The surface this nanobody covers on its target, a bacterial IPT/TIG domain-containing protein, consists of an exposed beta strand, an arginine and a glutamate on a neighboring strand, and the loops around them. Every structure and change in binding described here is a computational prediction, not an experimental observation.

The target sequence: MAVGSSPTVTDISPNSGPAAGGTTVTITGTNFTGAREVDFGNSPATSFTVVSATEVTAVSPAGSGAVDVTVATPSGRSATSAADRFTYGSASVPPFASVLGYHEVAADGGVFSFNAPFFGSMAGKPLD

The starting nanobody: DVQLVESGGGLVQPGGSLRLSCAASGDISSIDRMGWYRQAPGKQRELVATITNDGTIRYADSVKGRFTISRDNAKNTVYLQMNSLRPEDTAVYYCNARQLVSPFGGVFYWGQGTLVTVSS

Modelled complex:
């Protein structure tokens, strides 16, 4: 893996999604090889896949407002611009919806996703 | 899958201390970063501190000098020592872990959260 220039983001699609998260966003740009982080504002993506040096896909986390989607590699983090702006829908649907099992990831997406786990099956798990 | 279980939250007076713990279990071999985020009522979740397997540590500016993150690799547990607590530190604190997946990508796991309340 040659160390290159910092990544850049030139487009994201879609550029909006529900506050509960779960939107698969295609991120187009440059220098994505070796990416280890994709952030929607201050929150990491639920997951991401580096498809190529010019394409990353990521699943949006729960959030609100308009945020910059950035990609980070060992060479740096992408600069923010209008091209990376992702807009969440209205502040939720109560937090319960953001934890419903849709899922998605195993804590949130396998059979027991954020919004599907058995309530009361694990100590300390929040109820929505 | 990866499970994260937080503990150590509670009620504490300003100036006090708490130590949070987060134990990771399950398919943990590819976890390369663990950390803490917090969410106060009506605010967005924010990063508090992270520690990577190579020992790199990052803190939010608001907690530098007061909070210390550490990791016990033998127990797959990360700790957050919180000193000189202030009312603005009141939040639900969430453990977070990054799992790298082959060939190129990652998944982030969250615990259920532990409430820290700082008030007289």
């Amino acid at each position: 893996m040659a160390v290159g220039s910092s990544p850049t983001v030139t487009d994201i699609s879609p550029n909006s999604g529900p506050a509960a998260g779960g939107t698969t966003v295609t991120i187009t740009g440059t220098n994505f090889t070796g990416a280890r982080e994709v952030d929607f504002g201050n929150s990491p993506a639920t997951s991401f896949t580096v498809v190529s040096a010019t394409e990353v896909t990521a699943v949006s986390p729960a959030g609100s407002g308009a945020v910059d989607v950035t990609v980070a590699t060992p060479s740096g983090r992408s600069a923010t611009s209008a091209a990376d702006r992702f807009t969440y829908g209205s502040a939720s649907v109560p937090p319960f919806a953001s934890v419903l099992g849709y899922h998605e990831v195993a804590a949130d997406g396998g059979v027991f996703s954020f919004n599907a786990p058995f309530f009361g099956s694990m100590a300390g798990k929040p109820l929505d | 899958d990866v499970q994260l279980v937080e503990s150590g939250g509670g009620l504490v007076q300003p100036g006090g201390s708490l130590r949070l713990s987060c134990a990771a279990s399950g398919d943990i071999s590819s976890i390369d970063r663990m950390g803490w985020y917090r969410q106060a009522p009506g605010k967005q979740r924010e990063l508090v501190a992270t520690i990577t397997n190579d020992g790199t540590i990052r803190y939010a500016d608001s907690v530098k000098g007061r909070f210390t993150i550490s990791r016990d690799n033998a127990k797959n547990t990360v700790y957050l020592q919180m000193n000189s607590l202030r009312p603005e530190d009141t939040a639900v604190y969430y453990c977070n872990a990054r799992q790298l997946v082959s060939p190129f990508g990652g998944v982030f796991y969250w615990g259920q959260g532990t409430l820290v309340t700082v008030s007289s």

Residues are numbered sequentially along each chain, not by an antibody scheme. At the start, the binder's CDR3 loop lies along the exposed strand, pairing backbone to backbone with target Thr46, Phe48 and Val50. Framework residues Tyr37 and Trp110 rest against target Pro44, and binder Gln44 hydrogen-bonds to target Ser64. Each variant is built on the best design so far, the incumbent, and compared with it.

## Lysine and tyrosine in CDR3

Binder Gly106 pairs with the backbone of target Phe48, while Phe108 pairs with target Thr46 and lays its ring against Pro44 and Phe48. Does G106K/F108Y improve complementarity at the interface?

No, predicted binding worsens sharply, and the variant has no reliable pose. A long charged side chain or an added hydroxyl may crowd the paired strands, but their effects cannot be separated here.

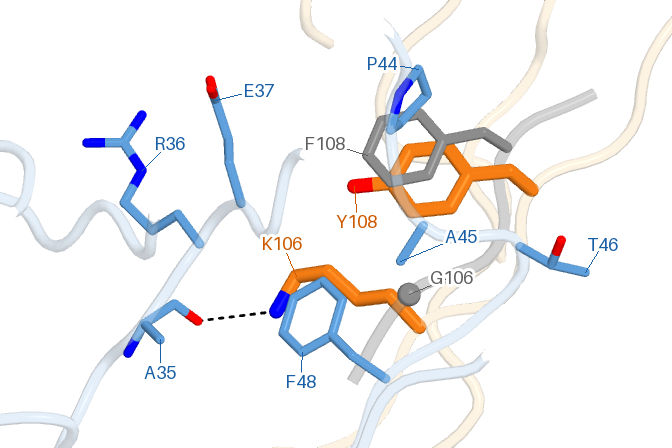
G106K/F108Y near target Arg36, Pro44, Thr46 and Phe48, with old side chains in gray, new ones in orange and target residues in blue. Only one of the repeated predictions is pictured each time, with dashes for its possible hydrogen bonds; the description keeps to bonds found in a majority of the models.

## Reversing the charge at 98

Binder Arg98 leans on target Arg36 and hydrogen-bonds to its backbone, bringing like charges close together. Judge the R98E variant: does binding drop?

Yes, it is predicted to drop steeply, with no dependable pose. Opposite charges look attractive on paper, but glutamate cannot donate arginine's hydrogen bond, and it may be repelled by target Glu37 next door.

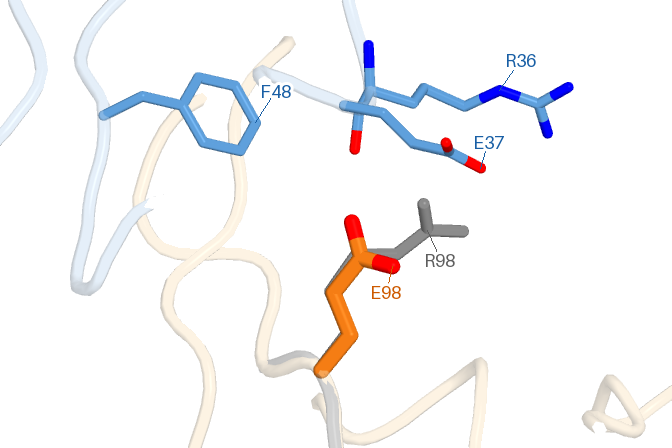
R98E laid onto the earlier pose, beside target Arg36, Glu37 and Phe48.

## Mutations across CDR1 and CDR3

Binder Arg33 forms a salt bridge with target Glu37, while Gly106 and Phe108 hold the exposed strand. Does R33W/G106V/F108Y leave binding intact?

No, it severely impairs modelled binding, and the binder cannot be placed with confidence. Tryptophan cannot form the salt bridge, which is one plausible cost, though either CDR3 mutation could also contribute.

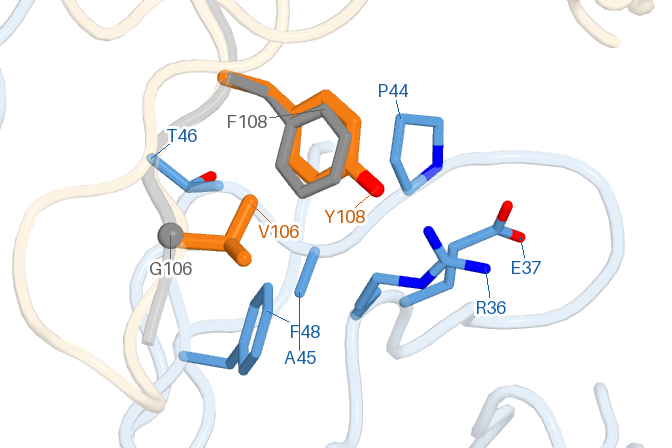
G106V and F108Y laid onto the earlier pose, near target Pro44, Thr46 and Phe48.

## Glutamate at 98, tyrosine at 108

Binder Arg98 reaches the backbone of target Arg36, and the Phe108 ring meets target Pro44 and Phe48. Does R98E/F108Y make a better match?

No, computed binding is far worse, and no trustworthy pose emerges. R98E does similar damage alone, so this says little about tyrosine except that it offers no rescue.

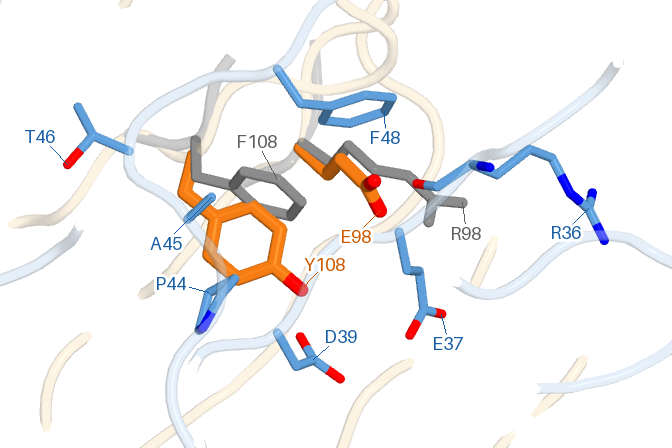
R98E/F108Y laid onto the earlier pose, among target Arg36, Glu37, Pro44 and Phe48.

## Tryptophan at 108

Binder Phe108 sits against target Pro44 and Phe48, with its backbone tied to Thr46. With F108W alone, does binding fall?

Yes, predicted binding falls, and the pose becomes uncertain. The larger indole ring may not fit while the backbone stays paired with the target.

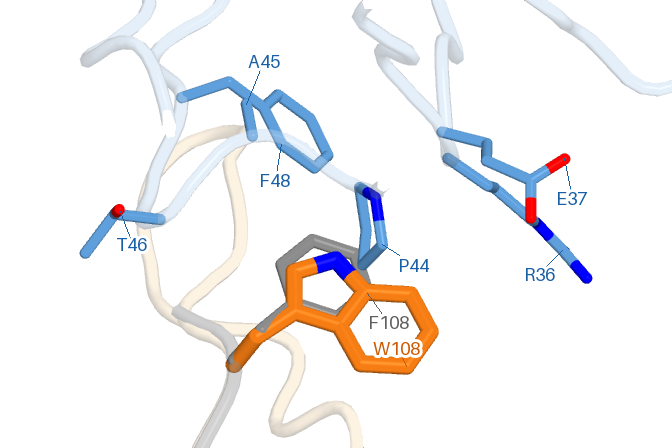
F108W beside target Glu37, Pro44, Thr46 and Phe48.

## Leucine and aspartate side by side

Next to binder Phe108 and its contacts with target Pro44 and Phe48, Tyr109 has no lasting partner on the target. Does F108L/Y109D preserve binding?

No, it impairs predicted binding and yields no reliable pose. Leucine may cover the proline less well than a flat ring, or aspartate may unsettle the loop. The starting design remains the incumbent.

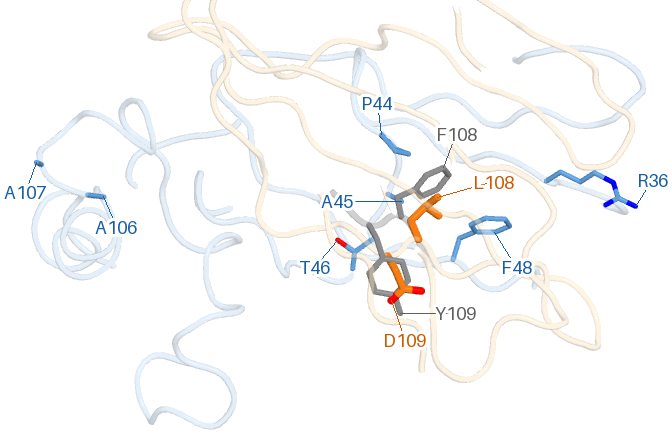
F108L/Y109D with the target's Pro44, Thr46, Phe48, Ala106 and Ala107.

## Alanine at 107

Binder Val107 only grazes target Thr46 and Ser47. Does V107A improve the fit?

Yes, modelled binding improves, and V107A is carried forward. Alanine touches the same residues just as lightly, but the pose shifts: binder Gln44 gains a hydrogen bond to target Asn42, and Phe108 now also meets target Glu37. The benefit may come from this resettling, since little changes at 107 itself.

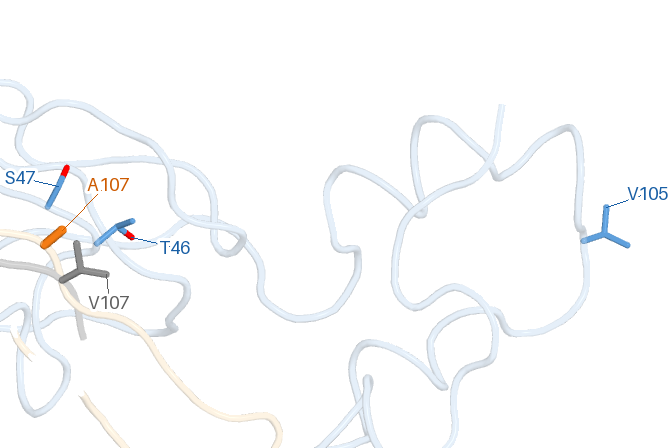
V107A near the target's Thr46, Ser47 and Val105.

## Valine and histidine along the strand

Binder Gly106 offers target Phe48 only a backbone hydrogen bond, while the Phe108 ring touches target Glu37, Pro44 and Phe48. Judge G106V/F108H: does binding drop?

No, it climbs in the prediction, and both mutations join the incumbent. The backbone pairing survives a shift in pose. Val106 now presses against target Phe48, while His108 stays on Pro44 and lets go of Glu37 and Phe48.

Valine plausibly takes over packing that the smaller ring gives up, though neither mutation is tested alone. G106V also appears in an earlier losing variant, so its company seems to matter.

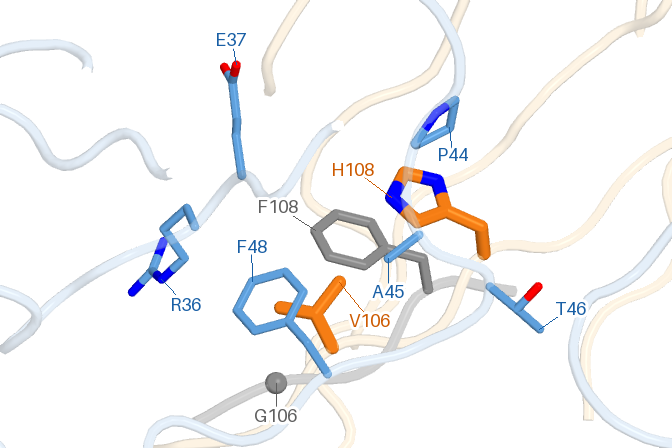
G106V/F108H with target Glu37, Pro44, Thr46 and Phe48.

## Positions 101, 106 and 109

Binder Val106 lies against target Phe48, whereas Val101 and Tyr109 make no consistent target contact. Does V101Q/V106L/Y109W leave binding intact?

No, predicted binding suffers badly, and there is no dependable pose to inspect. Leucine reaches farther than valine and lacks its strand-favoring beta branch, which makes it a suspect, but the other mutations could reshape the loop too.

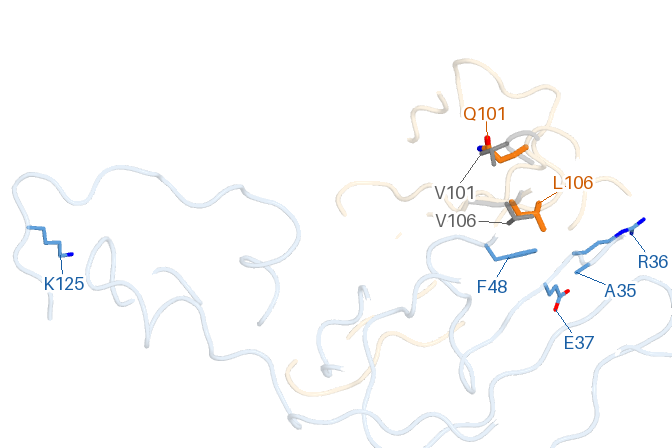
V101Q and V106L with target Arg36, Glu37, Phe48 and Lys125.

## Lysine at 33, threonine at 105

In the incumbent, binder Arg33 only brushes target Glu37, and Gly105 skims target Phe48 and Thr49. Does R33K/G105T improve complementarity?

Yes, computed binding improves, and this variant becomes the incumbent. Lys33 restores the salt bridge with target Glu37, and Thr105 hydrogen-bonds to target Thr49. As the pose adjusts, binder Phe104 loses its packing against target Val50. The new polar contacts probably outweigh that loss, although their separate shares are unknown.

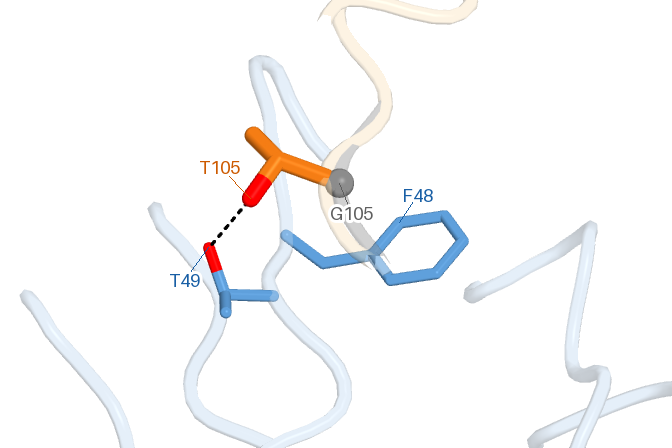
G105T beside target Phe48 and Thr49.

## Serine at 105, tyrosine at 108

Binder Thr105 bonds to target Thr49, and His108 rests on target Pro44 while pairing with Thr46. Consider T105S/H108Y: does binding drop?

Yes, predicted binding drops a long way. The pose moves, yet both new residues keep the old contacts, so these do not explain the loss. Every variant with Tyr108 fares much worse, hinting that its ring and hydroxyl are too long for the site, but it always arrives with other mutations.

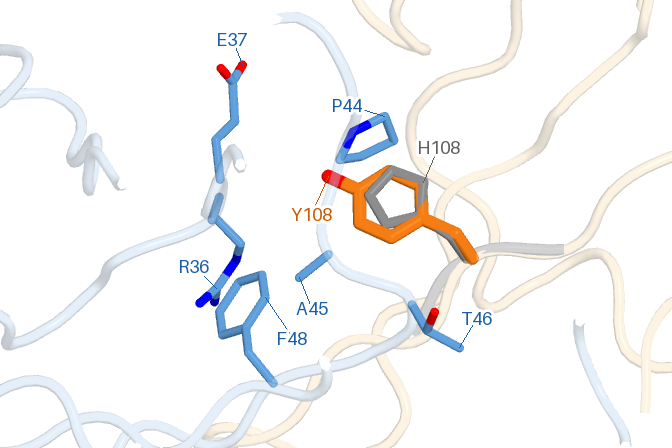
H108Y near target Pro44, Thr46 and Phe48, with the old binder laid onto the new pose.

## Aliphatic side chains at 103 and 104

Binder Pro103 lightly touches target Arg36, and Phe104 pairs with the backbone of target Val50. Does binding survive P103I/F104L?

Yes, it is essentially untouched in the model, and the incumbent stays. In a shifted pose, Ile103 has no stable contact and Leu104 keeps the bond to target Val50. A backbone bond needs no aromatic ring, which may explain the tolerance.

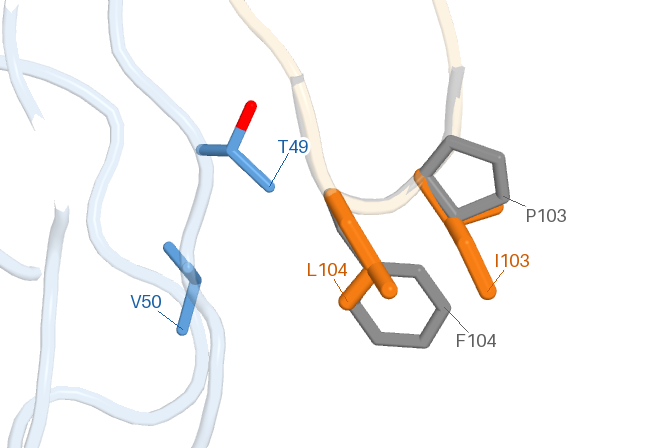
P103I/F104L near target Thr49 and Val50.

## Trading lysine and arginine

Binder Lys33 bridges to target Glu37, while Arg98 and Phe104 bond to the backbones of target Arg36 and Val50, respectively. Does K33R/R98K/F104Y improve the interface?

No, predicted binding worsens. All those bonds persist as the pose moves, and Lys98 even exchanges the like-charge encounter with target Arg36 for a salt bridge to Glu37. The contacts do not account for the result, a reminder that an extra salt bridge guarantees nothing.

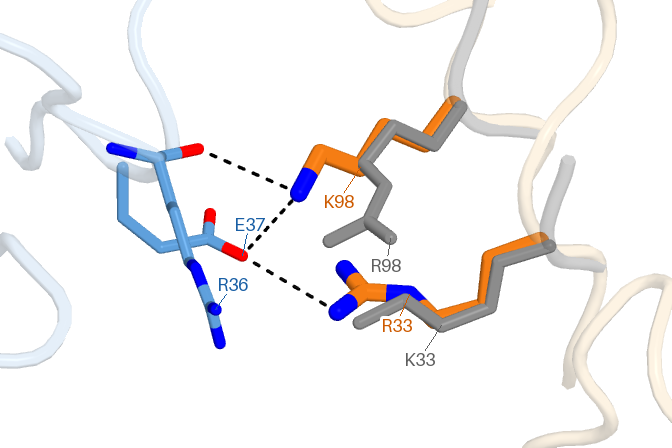
K33R and R98K beside target Arg36 and Glu37, with the old binder laid onto the new pose.

## Polar residues at 103 and 104, valine at 31

Binder Ile31 has no regular target contact, Pro103 just reaches target Arg36, and Phe104 holds target Val50 by the backbone alone. Judge I31V/P103E/F104T: does binding drop?

No, modelled binding climbs, and all three mutations are kept. The backbone of Glu103 hydrogen-bonds to target Arg36, and Thr104 both pairs with and nestles against target Val50. The pose shifts, bringing framework Tyr94 onto target Phe96, while Val31 still makes no steady contact.

Threonine's preference for strands and glutamate's charge near an arginine could both help, but no single mutation can take the credit.

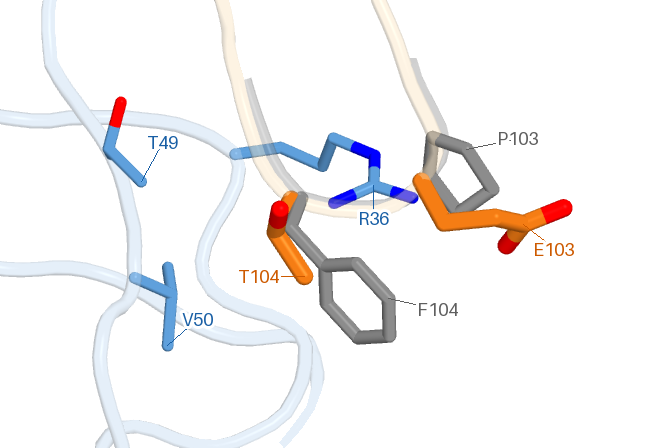
P103E and F104T near target Arg36, Thr49 and Val50, with the old binder laid onto the new pose.

## Lysine at 109

Binder Tyr109 now makes glancing contact with target Pro126. Does Y109K leave binding intact?

Yes, predicted binding is about the same, and the mutation is not adopted. Lys109 finds no lasting partner, and binder Tyr94 slips off target Phe96 as the pose changes. Neither lost contact seems essential.

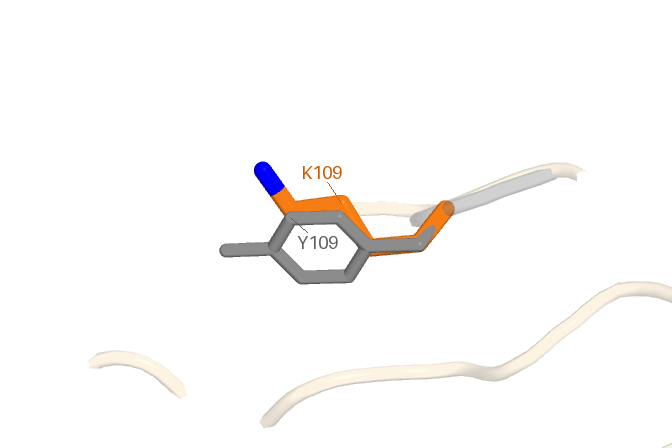
Y109K with the old binder laid onto the new pose and no target residue close enough to draw.

## Isoleucine at 107

Binder Ala107 sits at the edge of contact with target Thr46 and Ser47. Does A107I improve complementarity?

No, computed binding is effectively unchanged, so alanine stays. Ile107 settles against target Ser47, but the pose shifts and binder Tyr94 leaves target Phe96. These changes may offset each other, and the result suggests that the earlier gain from alanine is not simply a matter of small size.

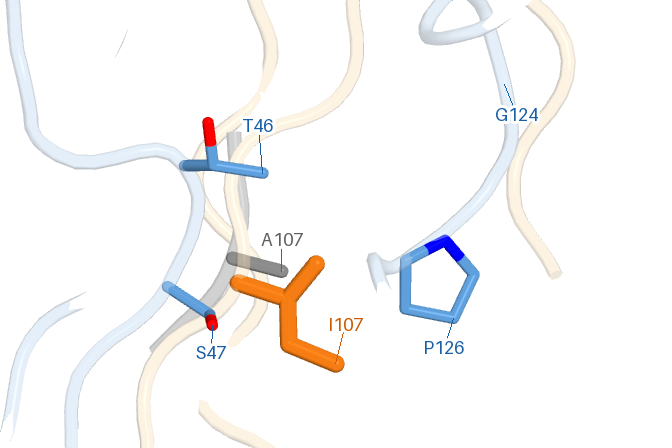
A107I with target Thr46, Ser47, Gly124 and Pro126.

## An amide and two acids

Binder Val106 packs against target Phe48, Ala107 brushes target Thr46 and Ser47, and Tyr109 grazes target Pro126. With V106Q/A107E/Y109D, does binding drop?

Yes, it is predicted to drop heavily. In the altered pose, Gln106 keeps its hold on target Phe48 and also meets Arg36, hydrogen-bonding to its backbone. Glu107 lies against target Ser47, and Asp109 has no steady partner.

The contacts alone do not explain the loss. One possibility is that stripping water from these polar groups costs more than their interactions repay.

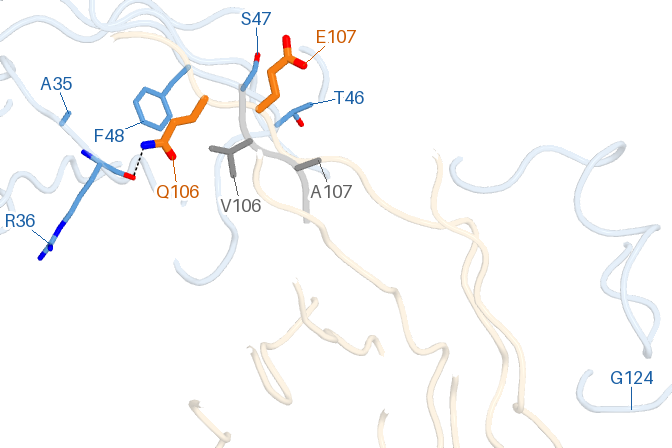
V106Q and A107E among target Arg36, Thr46, Ser47 and Phe48.

## The resulting design

The best design overall is the incumbent established by I31V/P103E/F104T. It carries I31V/R33K/P103E/F104T/G105T/G106V/V107A/F108H, has a confidently modelled interface, and is predicted to bind far better than the start.

Its sequence: DVQLVESGGGLVQPGGSLRLSCAASGDISSVDKMGWYRQAPGKQRELVATITNDGTIRYADSVKGRFTISRDNAKNTVYLQMNSLRPEDTAVYYCNARQLVSETTVAHYWGQGTLVTVSS

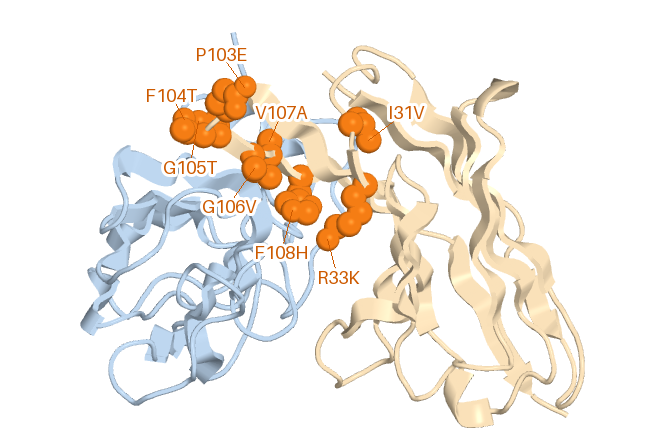
The whole final complex, with the target in pale blue, the binder in pale orange and side chains that differ from the start as orange spheres.

## What this target wants

The predictions favor a CDR3 that acts as an extra beta strand, with binder positions 104, 106 and 108 pairing with the backbones of target Val50, Phe48 and Thr46. Compact side chains suit this stretch: threonine at 104 against Val50, threonine at 105 bonding to Thr49, valine at 106 on Phe48, and histidine at 108 on Pro44. These arrive in groups, so the evidence supports the combination more than any one choice.

Beside the strand, the favored binder meets target Glu37 with Lys33, and target Arg36 with Arg98 and the backbone of Glu103. Its framework widens the footprint: Tyr37 and Trp110 cover target Pro44, Gln44 and Arg45 bond to target Ser64 and Ser43, and Gln39 and Tyr94 touch target Phe96. There is some freedom in the binder at 107, where alanine and isoleucine fare alike, and at 109, which accepts lysine.

The predictions argue most directly against glutamate at binder position 98 and tryptophan at 108. They also disfavor combinations with tyrosine or leucine at 108, side chains longer than valine at 106, tryptophan at 33 or aspartate at 109.